# Designing a minibinder against a Variovorax nucleoside 2-deoxyribosyltransferase

The target is a nucleoside 2-deoxyribosyltransferase from Variovorax, or possibly one domain of it. Its binding site spans strands, helices and the loops between them.

Target sequence: MEALAPFHAAHNAGTPRQIFQENMRMLRRADGVIANLAPFRGAEPDAGTVFEVGAAHALGVPVVAYGVGTGSYSDRVRALYGAIADERGVLRDRAGHIIEDWGLPMNLMLACAVPIEDDPVNALRKLKELLATN

The starting minibinder has 89 residues: MPRGGSSVVRVSLTEDGDVWIKLPMPEEESDPEHMFLAWLARAFFRSDDDDDEELLEEVVREFRKEFDDEEVEELVRRFERRFRRRRRR

Here is the predicted structure of the unmutated complex.
């Protein structure tokens, strides 16, 4: 390995629309993606990252997530905001909104769409496996 | 950089065997974590070697040439389980 391996850094310049369009072009050309879905400013991951994961999935670009942490989505919501089961056993937050409780590590759309690994090294290893079997 | 972009690392393999790593970083390559991941991706995807622990050690050694020991130690701690497995029986 050379002392300083070259890599291309995306130049995020222009209007928000131009940045969005360039990011979508790059995503369409990618052979694979790893994505940090760690909770950001609450129980949910960064919204922009979630959007790109969904788009990559729909485009058939392999995606592997990391950073989610241990435990279920509902455990994370309970720990952050509190939760109470109503008389029918439905878990709700303090505003009365239903808390998704499938035992999945995150929202079902993400947890079902992409494999989740413990850390970014495992995510890269998994991505390499996926690209080898395409 | 202000982290206004996504937290994804995009990997592209070129026809001539090079590896393109697309990062949401601005013009400066100042985020050591993203740079470290880019080096790992390049190493893992360019090598036919199945010894990921040896590749990881090589990347860490090269990274220490460019970043101070505290930054590297922080990154190594976050991926420590990879390094410990090389010595296990």
């Amino acid at each position: 390995m050379e002392a300083l391996a070259p890599f291309h850094a995306a130049h995020n310049a222009g209007t928000p629309r131009q940045i969005f369009q360039e990011n979508m072009r790059m995503l369409r050309r990618a052979d694979g993606v790893i994505a940090n879905l760690a909770p950001f400013r609450g129980a949910e991951p960064d919204a922009g990252t979630v959007f790109e994961v969904g788009a990559a999935h729909a485009l058939g670009v392999p995606v592997v997530a990391y950073g989610v942490g241990t435990g279920s989505y509902s455990d994370r919501v309970r720990a952050l905001y509190g939760a109470i089961a109503d008389e029918r056993g439905v878990l709700r937050d303090r505003a009365g909104h239903i808390i998704e409780d499938w035992g999945l590590p995150m929202n079902l759309m993400l947890a079902c769409a992409v494999p989740i690994e413990d850390d970014p090294v495992n995510a890269l290893r998994k991505l390499k496996e996926l690209l080898a079997t395409n | 950089m202000p982290r206004g972009g996504s937290s994804v690392v995009r990997v592209s393999l070129t026809e001539d065997g090079d590896v393109w790593i697309k990062l949401p970083m601005p013009e400066e390559e100042s985020d050591p974590e993203h740079m470290f991941l880019a080096w790992l991706a390049r190493a893992f995807f360019r090598s036919d070697d199945d010894d990921d622990e040896e590749l990881l050690e090589e990347v860490v050694r090269e990274f220490r040439k460019e970043f101070d020991d505290e930054e590297v130690e922080e990154l190594v701690r976050r991926f420590e389980r990879r390094f410990r497995r090389r010595r296990r029986r």

The structures and binding effects described here, however plausible, are predictions rather than measurements. Each round changes binder residues in the working design, the best one so far.

## Round 1: I21Y

Problem: Keep or toss I21Y?

Solution: Either would do, as predicted binding is unaffected, so the working design stays. Ile21, on the binder's second strand, lies against target Phe7 and shares a backbone hydrogen bond with His8. The bulkier tyrosine loses the bond and only grazes Phe7. New contacts along the binder's first strand may compensate.

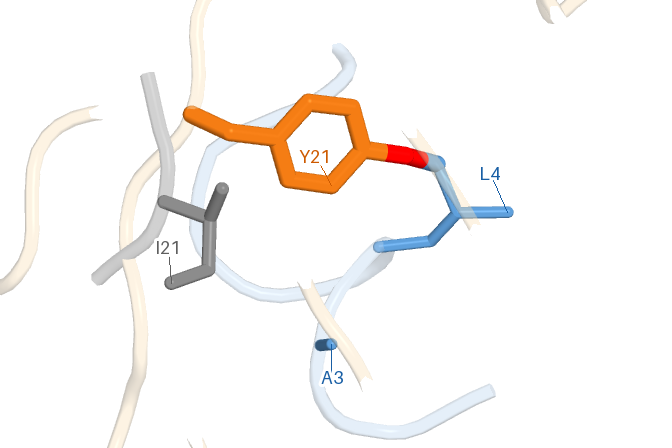
I21Y near target Ala3 and Leu4, with the old binder overlaid on the new pose, the old side chain gray, the new orange and target residues blue. Only one of the repeated predictions is pictured each time, with dashes for its possible hydrogen bonds; a bond that most other predictions lack is treated as absent in the text.

## Round 2: E62Q

Problem: Would dropping E62Q mean missing a better binder?

Solution: No, it is predicted to bind about the same and is dropped. Glu62, in the binder's second helix, has no steady target contact. Neutral glutamine reaches target Met1, but touching the chain's tip apparently adds little.

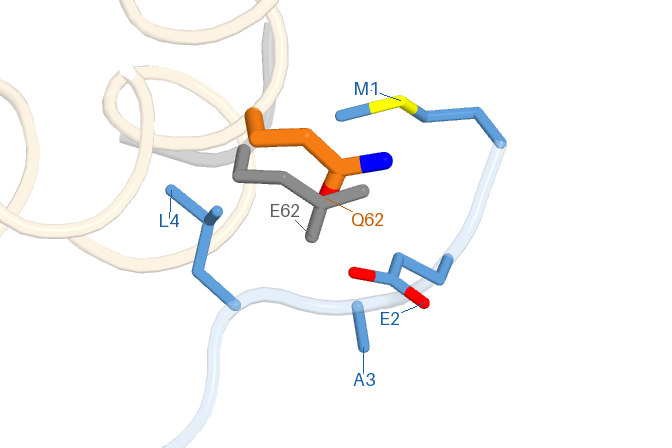
E62Q beside target Met1 through Leu4.

## Round 3: S7N, L40F, V59I, R81V

Problem: Which binds more strongly, this variant or the working design?

Solution: Neither; they are predicted to be equivalent, and nothing carries forward. The backbone of binder loop residue Ser7 hydrogen-bonds to target Asn36 and Thr49. With asparagine, both bonds go and the pose shifts. In the binder's first helix, Phe40 packs on target Val121, which leucine only brushed, perhaps offsetting that loss. Positions 59 and 81 stay clear of the target.

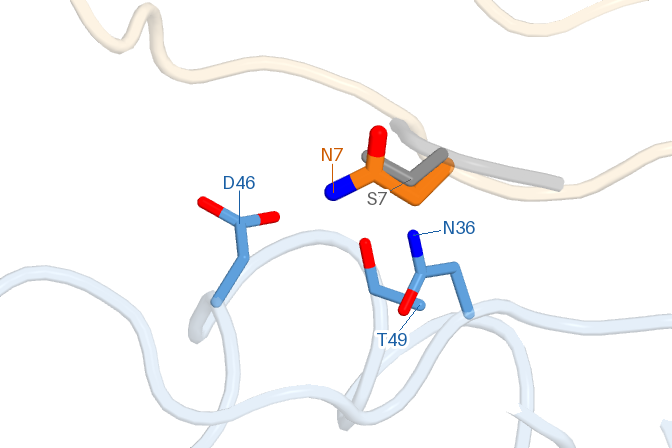
S7N with target Asn36, Asp46 and Thr49.

## Round 4: K22D

Problem: Is K22D one to keep or toss?

Solution: Keep; predicted binding improves, and this becomes the working design. On the binder's second strand, both lysine and aspartate rest against target Met26, but aspartate adds a salt bridge to Arg29. Putting negative charge in place of positive near that arginine probably explains the gain, although the bridge does not persist in later models.

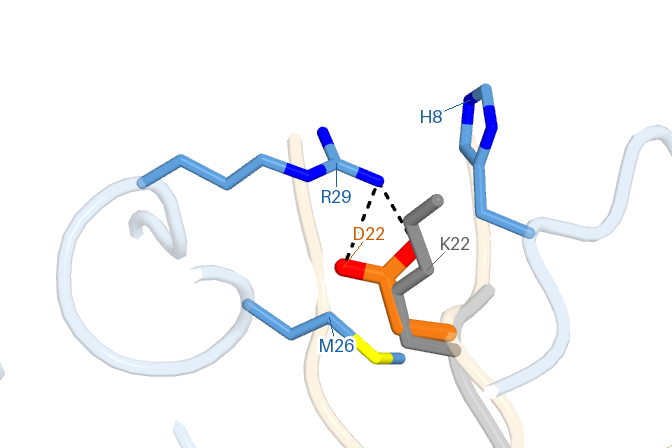
K22D with target His8, Met26 and Arg29.

## Round 5: V9M, V11I, L13W, D50P

Problem: Would skipping this set cost us a better binder?

Solution: Yes, it is predicted to bind better, so all four changes carry forward. Along the binder's first strand, Met9, Ile11 and Trp13 preserve the backbone bonds to target Ile34, Gly32 and Asp31. The broad tryptophan ring adds packing on Asp31 and Leu131, while loop residue Pro50 gives up aspartate's salt bridge to target Arg125. The extra packing may help, but no change is tested alone.

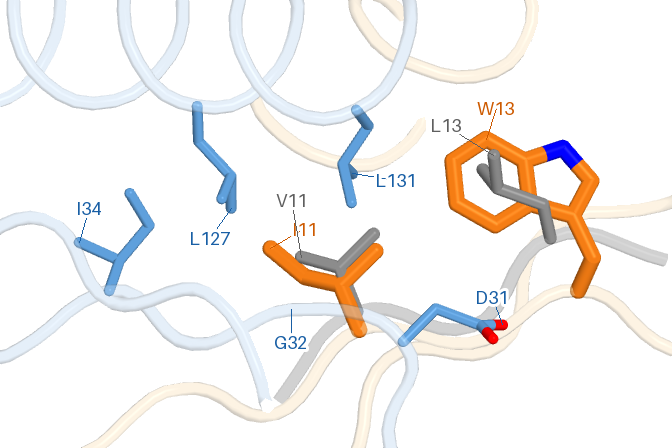
V11I and L13W with target Asp31, Gly32, Ile34, Leu127 and Leu131.

## Round 6: S7V, I11M, A41E

Problem: How does this variant rank against the working design?

Solution: The working design is predicted to bind far more strongly and stays. The variant has no reliable modelled placement, so the old contacts are our only clues. Binder Ser7 and Ile11 make backbone bonds to the target, and Ala41, in the first helix, sits against target Leu124. Pressing a charged glutamate onto that leucine is a plausible cause, though the other changes could contribute.

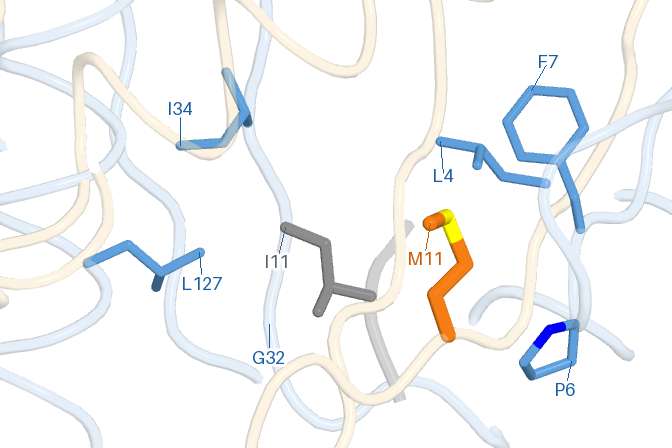
I11M overlaid on the earlier design's pose, near target Phe7, Gly32, Ile34 and Leu127.

## Round 7: I11L, W39Y, E66K

Problem: Keep or toss these three?

Solution: Either; predicted binding holds level, and the working design stands. Binder Leu11 retains the bonds to target Asp31 and Gly32, which depend on backbone atoms. In the first helix, Tyr39 covers target Leu4 and Phe7, where tryptophan covered Met1 and Leu4. Lys66 loses only a faint touch with the target's first residues.

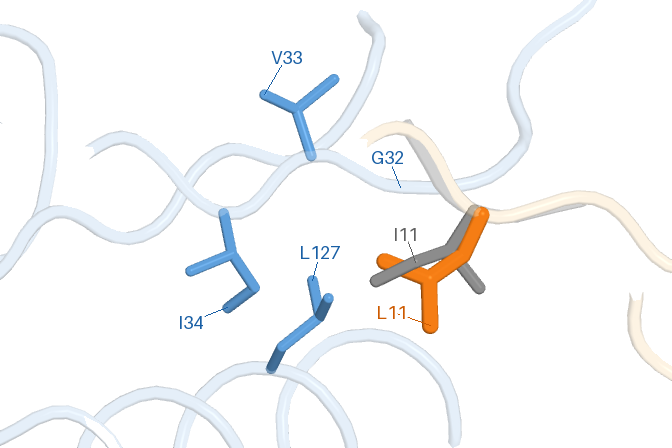
I11L with target Gly32, Val33, Ile34 and Leu127.

## Round 8: D22Q, A38Q, F45D

Problem: Would discarding this trio mean losing a better binder?

Solution: No, discard it; predicted binding falls sharply, and the complex cannot be modelled with confidence. In the binder's first helix, Ala38 packs on target Phe7, and Phe45 on Leu127 and Lys128. Polar replacements probably suit those contacts poorly. Gln22 also removes the charge introduced in round 4, so the blame cannot be narrowed.

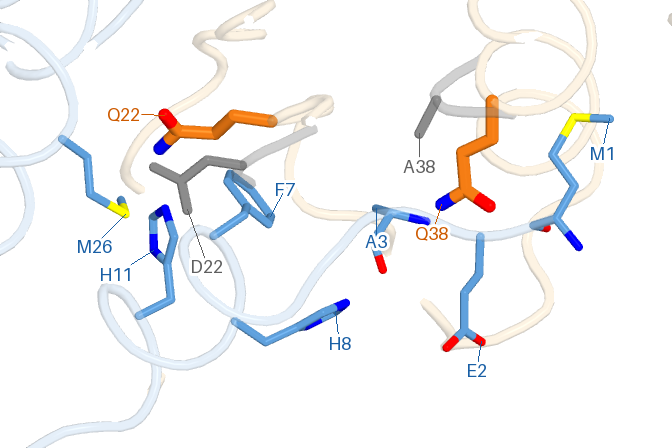
D22Q and A38Q near target Phe7, His8, His11 and Met26.

## Round 9: A38D, F45Y, E66S

Problem: Does this variant or the working design bind more strongly?

Solution: The working design, by a wide predicted margin, and it stays. No trustworthy pose emerges. Binder Asp38 puts a charge where alanine met the ring of target Phe7, and Tyr45 adds a hydroxyl near Leu127. Either seems likelier to hurt than the change at peripheral position 66.

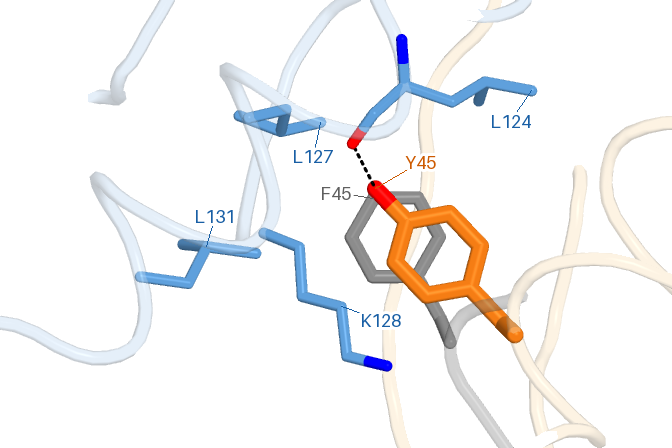
F45Y with target Leu124, Leu127, Lys128 and Leu131.

## Round 10: V19T, L37K, R86T

Problem: Should this set be kept or tossed?

Solution: Toss; predicted binding is far worse, with no dependable pose. Leu37, in the binder's first helix, nestles against target Tyr66 and Pro120, an awkward place for lysine's charge. Binder Arg86 also hydrogen-bonds to target Asn122, which a short threonine may not reach. Binder Val19 has little target contact to lose.

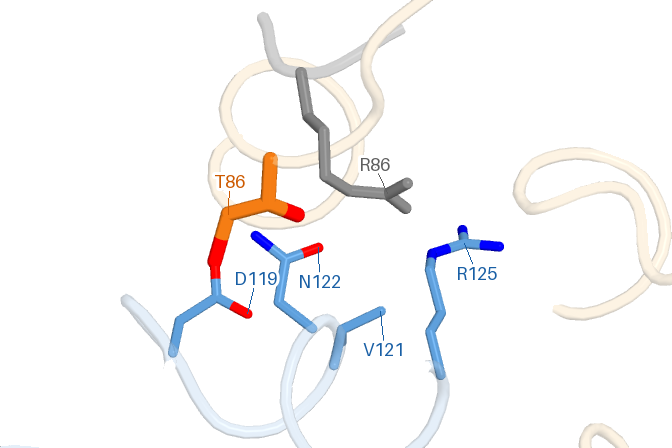
R86T with target Asp119, Val121, Asn122 and Arg125.

## Round 11: E27K, L37R, A38Q, F67Y

Problem: Would leaving these out mean missing a better binder?

Solution: No, leave them out; computed binding declines steeply, and the placement is uncertain. Binder loop residues Glu27 and Phe67 lie at the margins, by target Ala9 and Met1. Positions 37 and 38 again turn polar, and that recurrence suggests, without isolating it, a need for nonpolar side chains there.

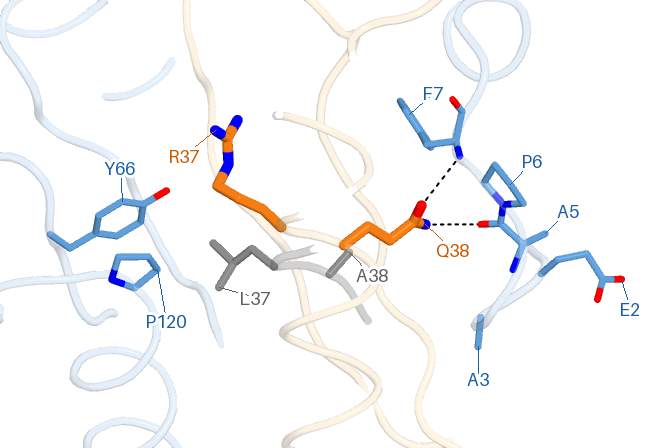
L37R and A38Q near target Pro6, Phe7, Tyr66 and Pro120.

## Round 12: D22E, F44V, F45Y, F79Y

Problem: Which ranks higher, this variant or the working design?

Solution: The working design is predicted to bind more strongly and remains. Binder Glu22 still meets target Met26, and Val44 meets Leu124 and Arg125, though with a smaller side chain. Tyr45 trades target Leu127 for Leu131 and a hydrogen bond to the Lys128 backbone. Tyr79 loosens its hold on target Pro120. Thinner hydrophobic packing may outweigh the new bonds.

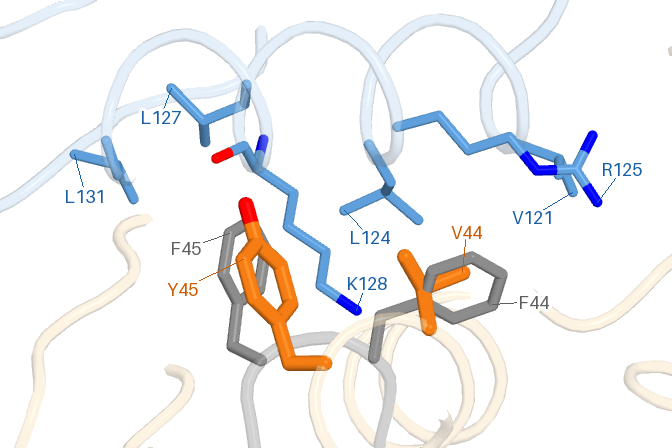
F45Y and F44V with target Leu124, Arg125, Leu127, Lys128 and Leu131.

## Round 13: R3V, E27L, F79Q

Problem: Keep or toss this combination?

Solution: Keep; predicted binding improves, and all three join the working design. Binder Glu27 only skims target Ala9, whereas leucine packs on Phe7, a natural partner for a greasy side chain. That may drive the gain, since Val3 makes no steady contact and Gln79, in the third helix, gives up packing on target Pro120.

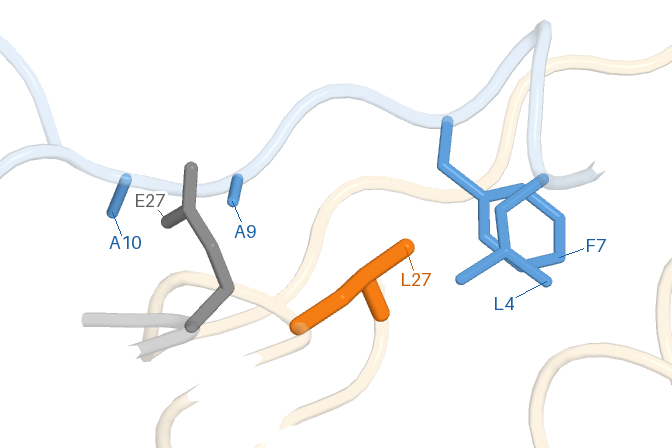
E27L with target Leu4, Phe7, Ala9 and Ala10.

## Round 14: R10G, D22T, P24K, S47E

Problem: Would passing over this set forfeit a better binder?

Solution: No, pass it over; predicted binding declines. Arg10, on the binder's first strand, hydrogen-bonds to target Asn23, lies along Met26 and Leu27, and forms a salt bridge with Glu52. Glycine can do none of this. Binder Lys24 picks up Glu52, apparently without making good the loss. Thr22 and Glu47 keep their predecessors' contacts with target Met26 and Lys128.

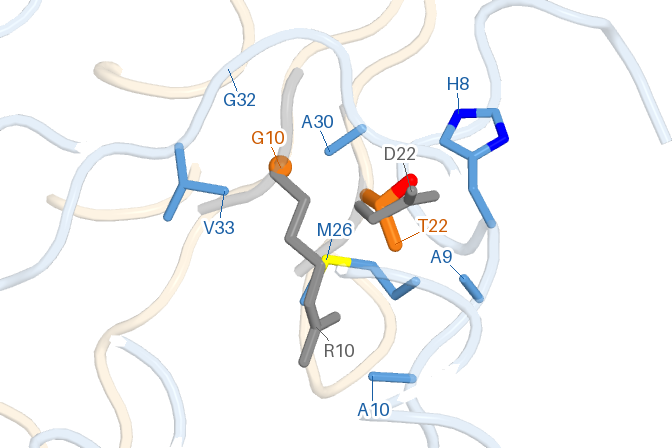
R10G and D22T near target His8, Met26, Ala30 and Val33.

## Round 15: S7H, M9V, R10H

Problem: Where does this variant rank beside the working design?

Solution: Lower in predicted binding, so it is set aside. Binder His7 and Val9 keep their backbone bonds. His10 still packs on target Met26 and Leu27, but loses Asn23 and offers Glu52 a hydrogen bond instead of a salt bridge. Together with round 14, this suggests that arginine's reach and charge matter.

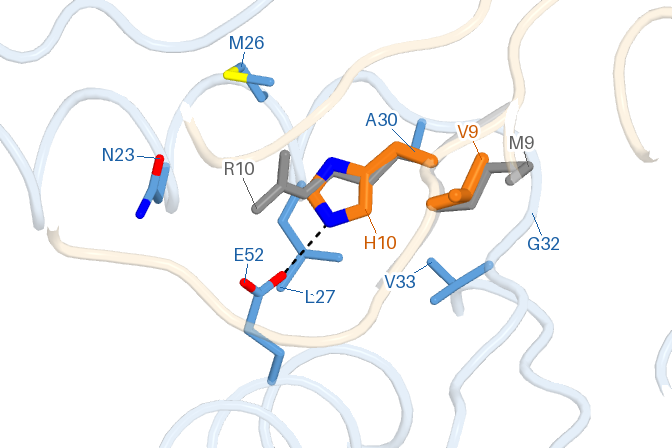
R10H and M9V with target Asn23, Met26, Leu27, Val33 and Glu52.

## Round 16: V19I, L23S, A38E

Problem: Are these changes worth keeping?

Solution: No, toss them; predicted binding worsens. Ser23 loses the backbone bonds that binder Leu23 makes to target His8 and Ala10, and binder Ile21 loses its own to His8. Glu38 leaves target Phe7 to bond with His8, while Ile19 only brushes Phe7. The loosened strand pairing is a likely cause.

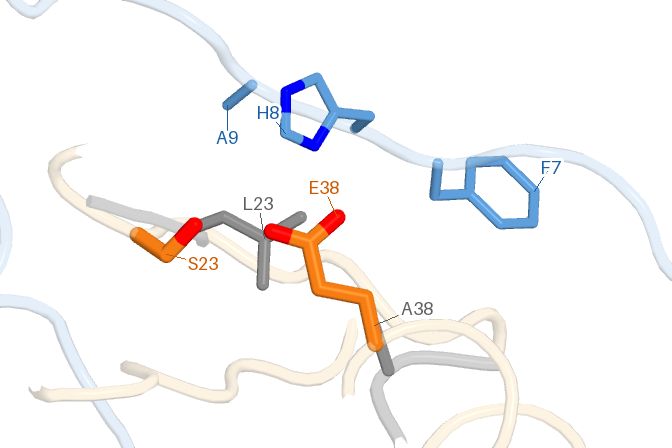
L23S and A38E with target Phe7, His8 and Ala9.

## Round 17: D51E

Problem: Would dropping D51E mean missing a better binder?

Solution: Yes, it is predicted to bind better and carries forward. Binder loop residue Asp51 already forms a salt bridge with target Arg125. Glutamate, one carbon longer, keeps the bridge and also packs against the arginine, while binder Arg87 gains a bridge to target Glu129. The extra reach probably improves the fit.

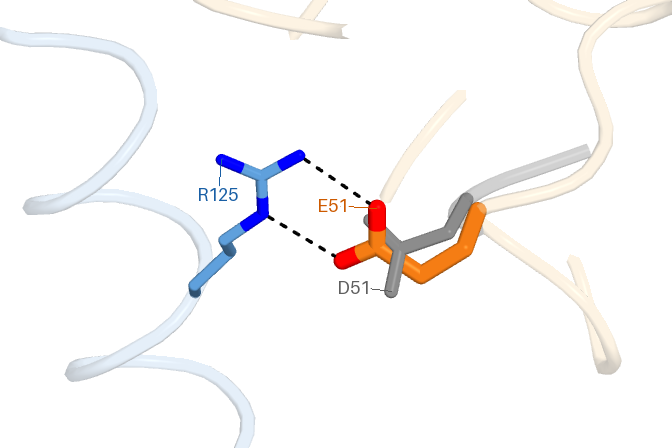
D51E with target Arg125.

## Round 18: W13Y, W20E, W39I

Problem: Is this variant or the working design the stronger binder?

Solution: The variant is predicted to be stronger and becomes the working design. Binder Tyr13 holds target Asp31 but loses Leu131, Glu20 packs on His8 as tryptophan did, and Ile39 makes only slight contact with Phe7. Binder Ser6 adds packing on target Glu52, but the contacts do not really explain the gain.

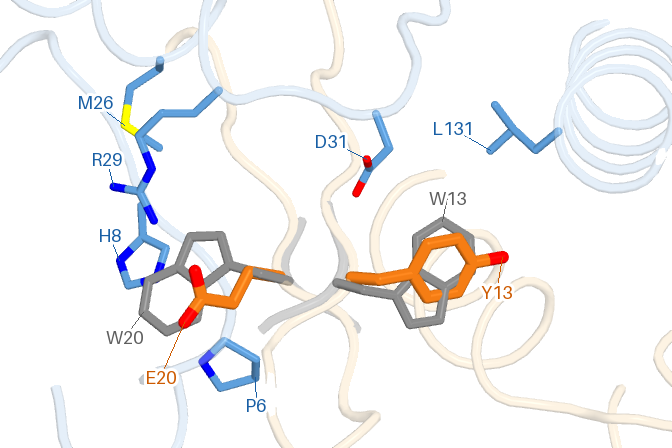
W13Y and W20E near target His8, Arg29, Asp31 and Leu131.

## Round 19: S12A

Problem: Keep or toss S12A?

Solution: Either; predicted binding is unchanged, so serine stays. At this first-strand position, both side chains only graze target Arg29, Ala30 and Asp31, and the hydroxyl seems dispensable.

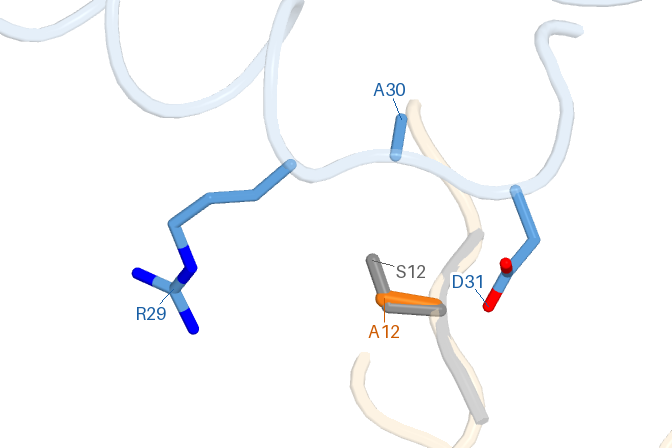
S12A with target Arg29, Ala30 and Asp31.

## What this target wants

The best design comes from round 18. It has a confidently modelled interface and is predicted to bind far better than the starting design.

Final sequence: MPVGGSSVMRISYTEDGDVEIDLPMPLEESDPEHMFLAILARAFFRSDDPEDEELLEEVVREFRKEFDDEEVEELVRRQERRFRRRRRR

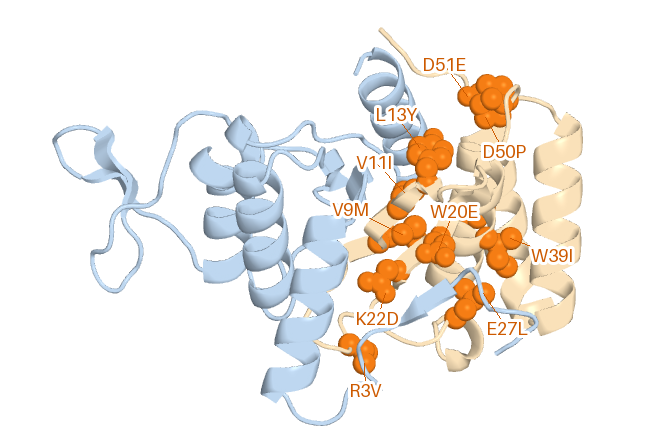
The final complex, with the target pale blue, the binder pale orange and side chains that differ from the start as orange spheres.

The predictions favor backbone pairing on two fronts: binder positions 7 to 13 along target Asp31 to Asn36, and binder Ile21 and Leu23 beside target Pro6 to His8. Position 11 accepts valine, isoleucine or leucine.

They also favor nonpolar packing. Binder Leu27 and a small Ala38 meet target Phe7, while Leu37, Ala41, Phe44 and Phe45 cover the helix running from target Pro120 to Leu131.

Charges do best near opposite partners: binder Arg10 with target Glu52, Glu51 with Arg125, and Asp22 near Arg29. Of the changes kept, only K22D and D51E are tested alone.

The predictions argue against polar or charged side chains at binder positions 37, 38, 41 and 45, against replacing Arg10, and against disturbing the pairing at Leu23. Those warnings all rest on grouped changes, so each is an inference.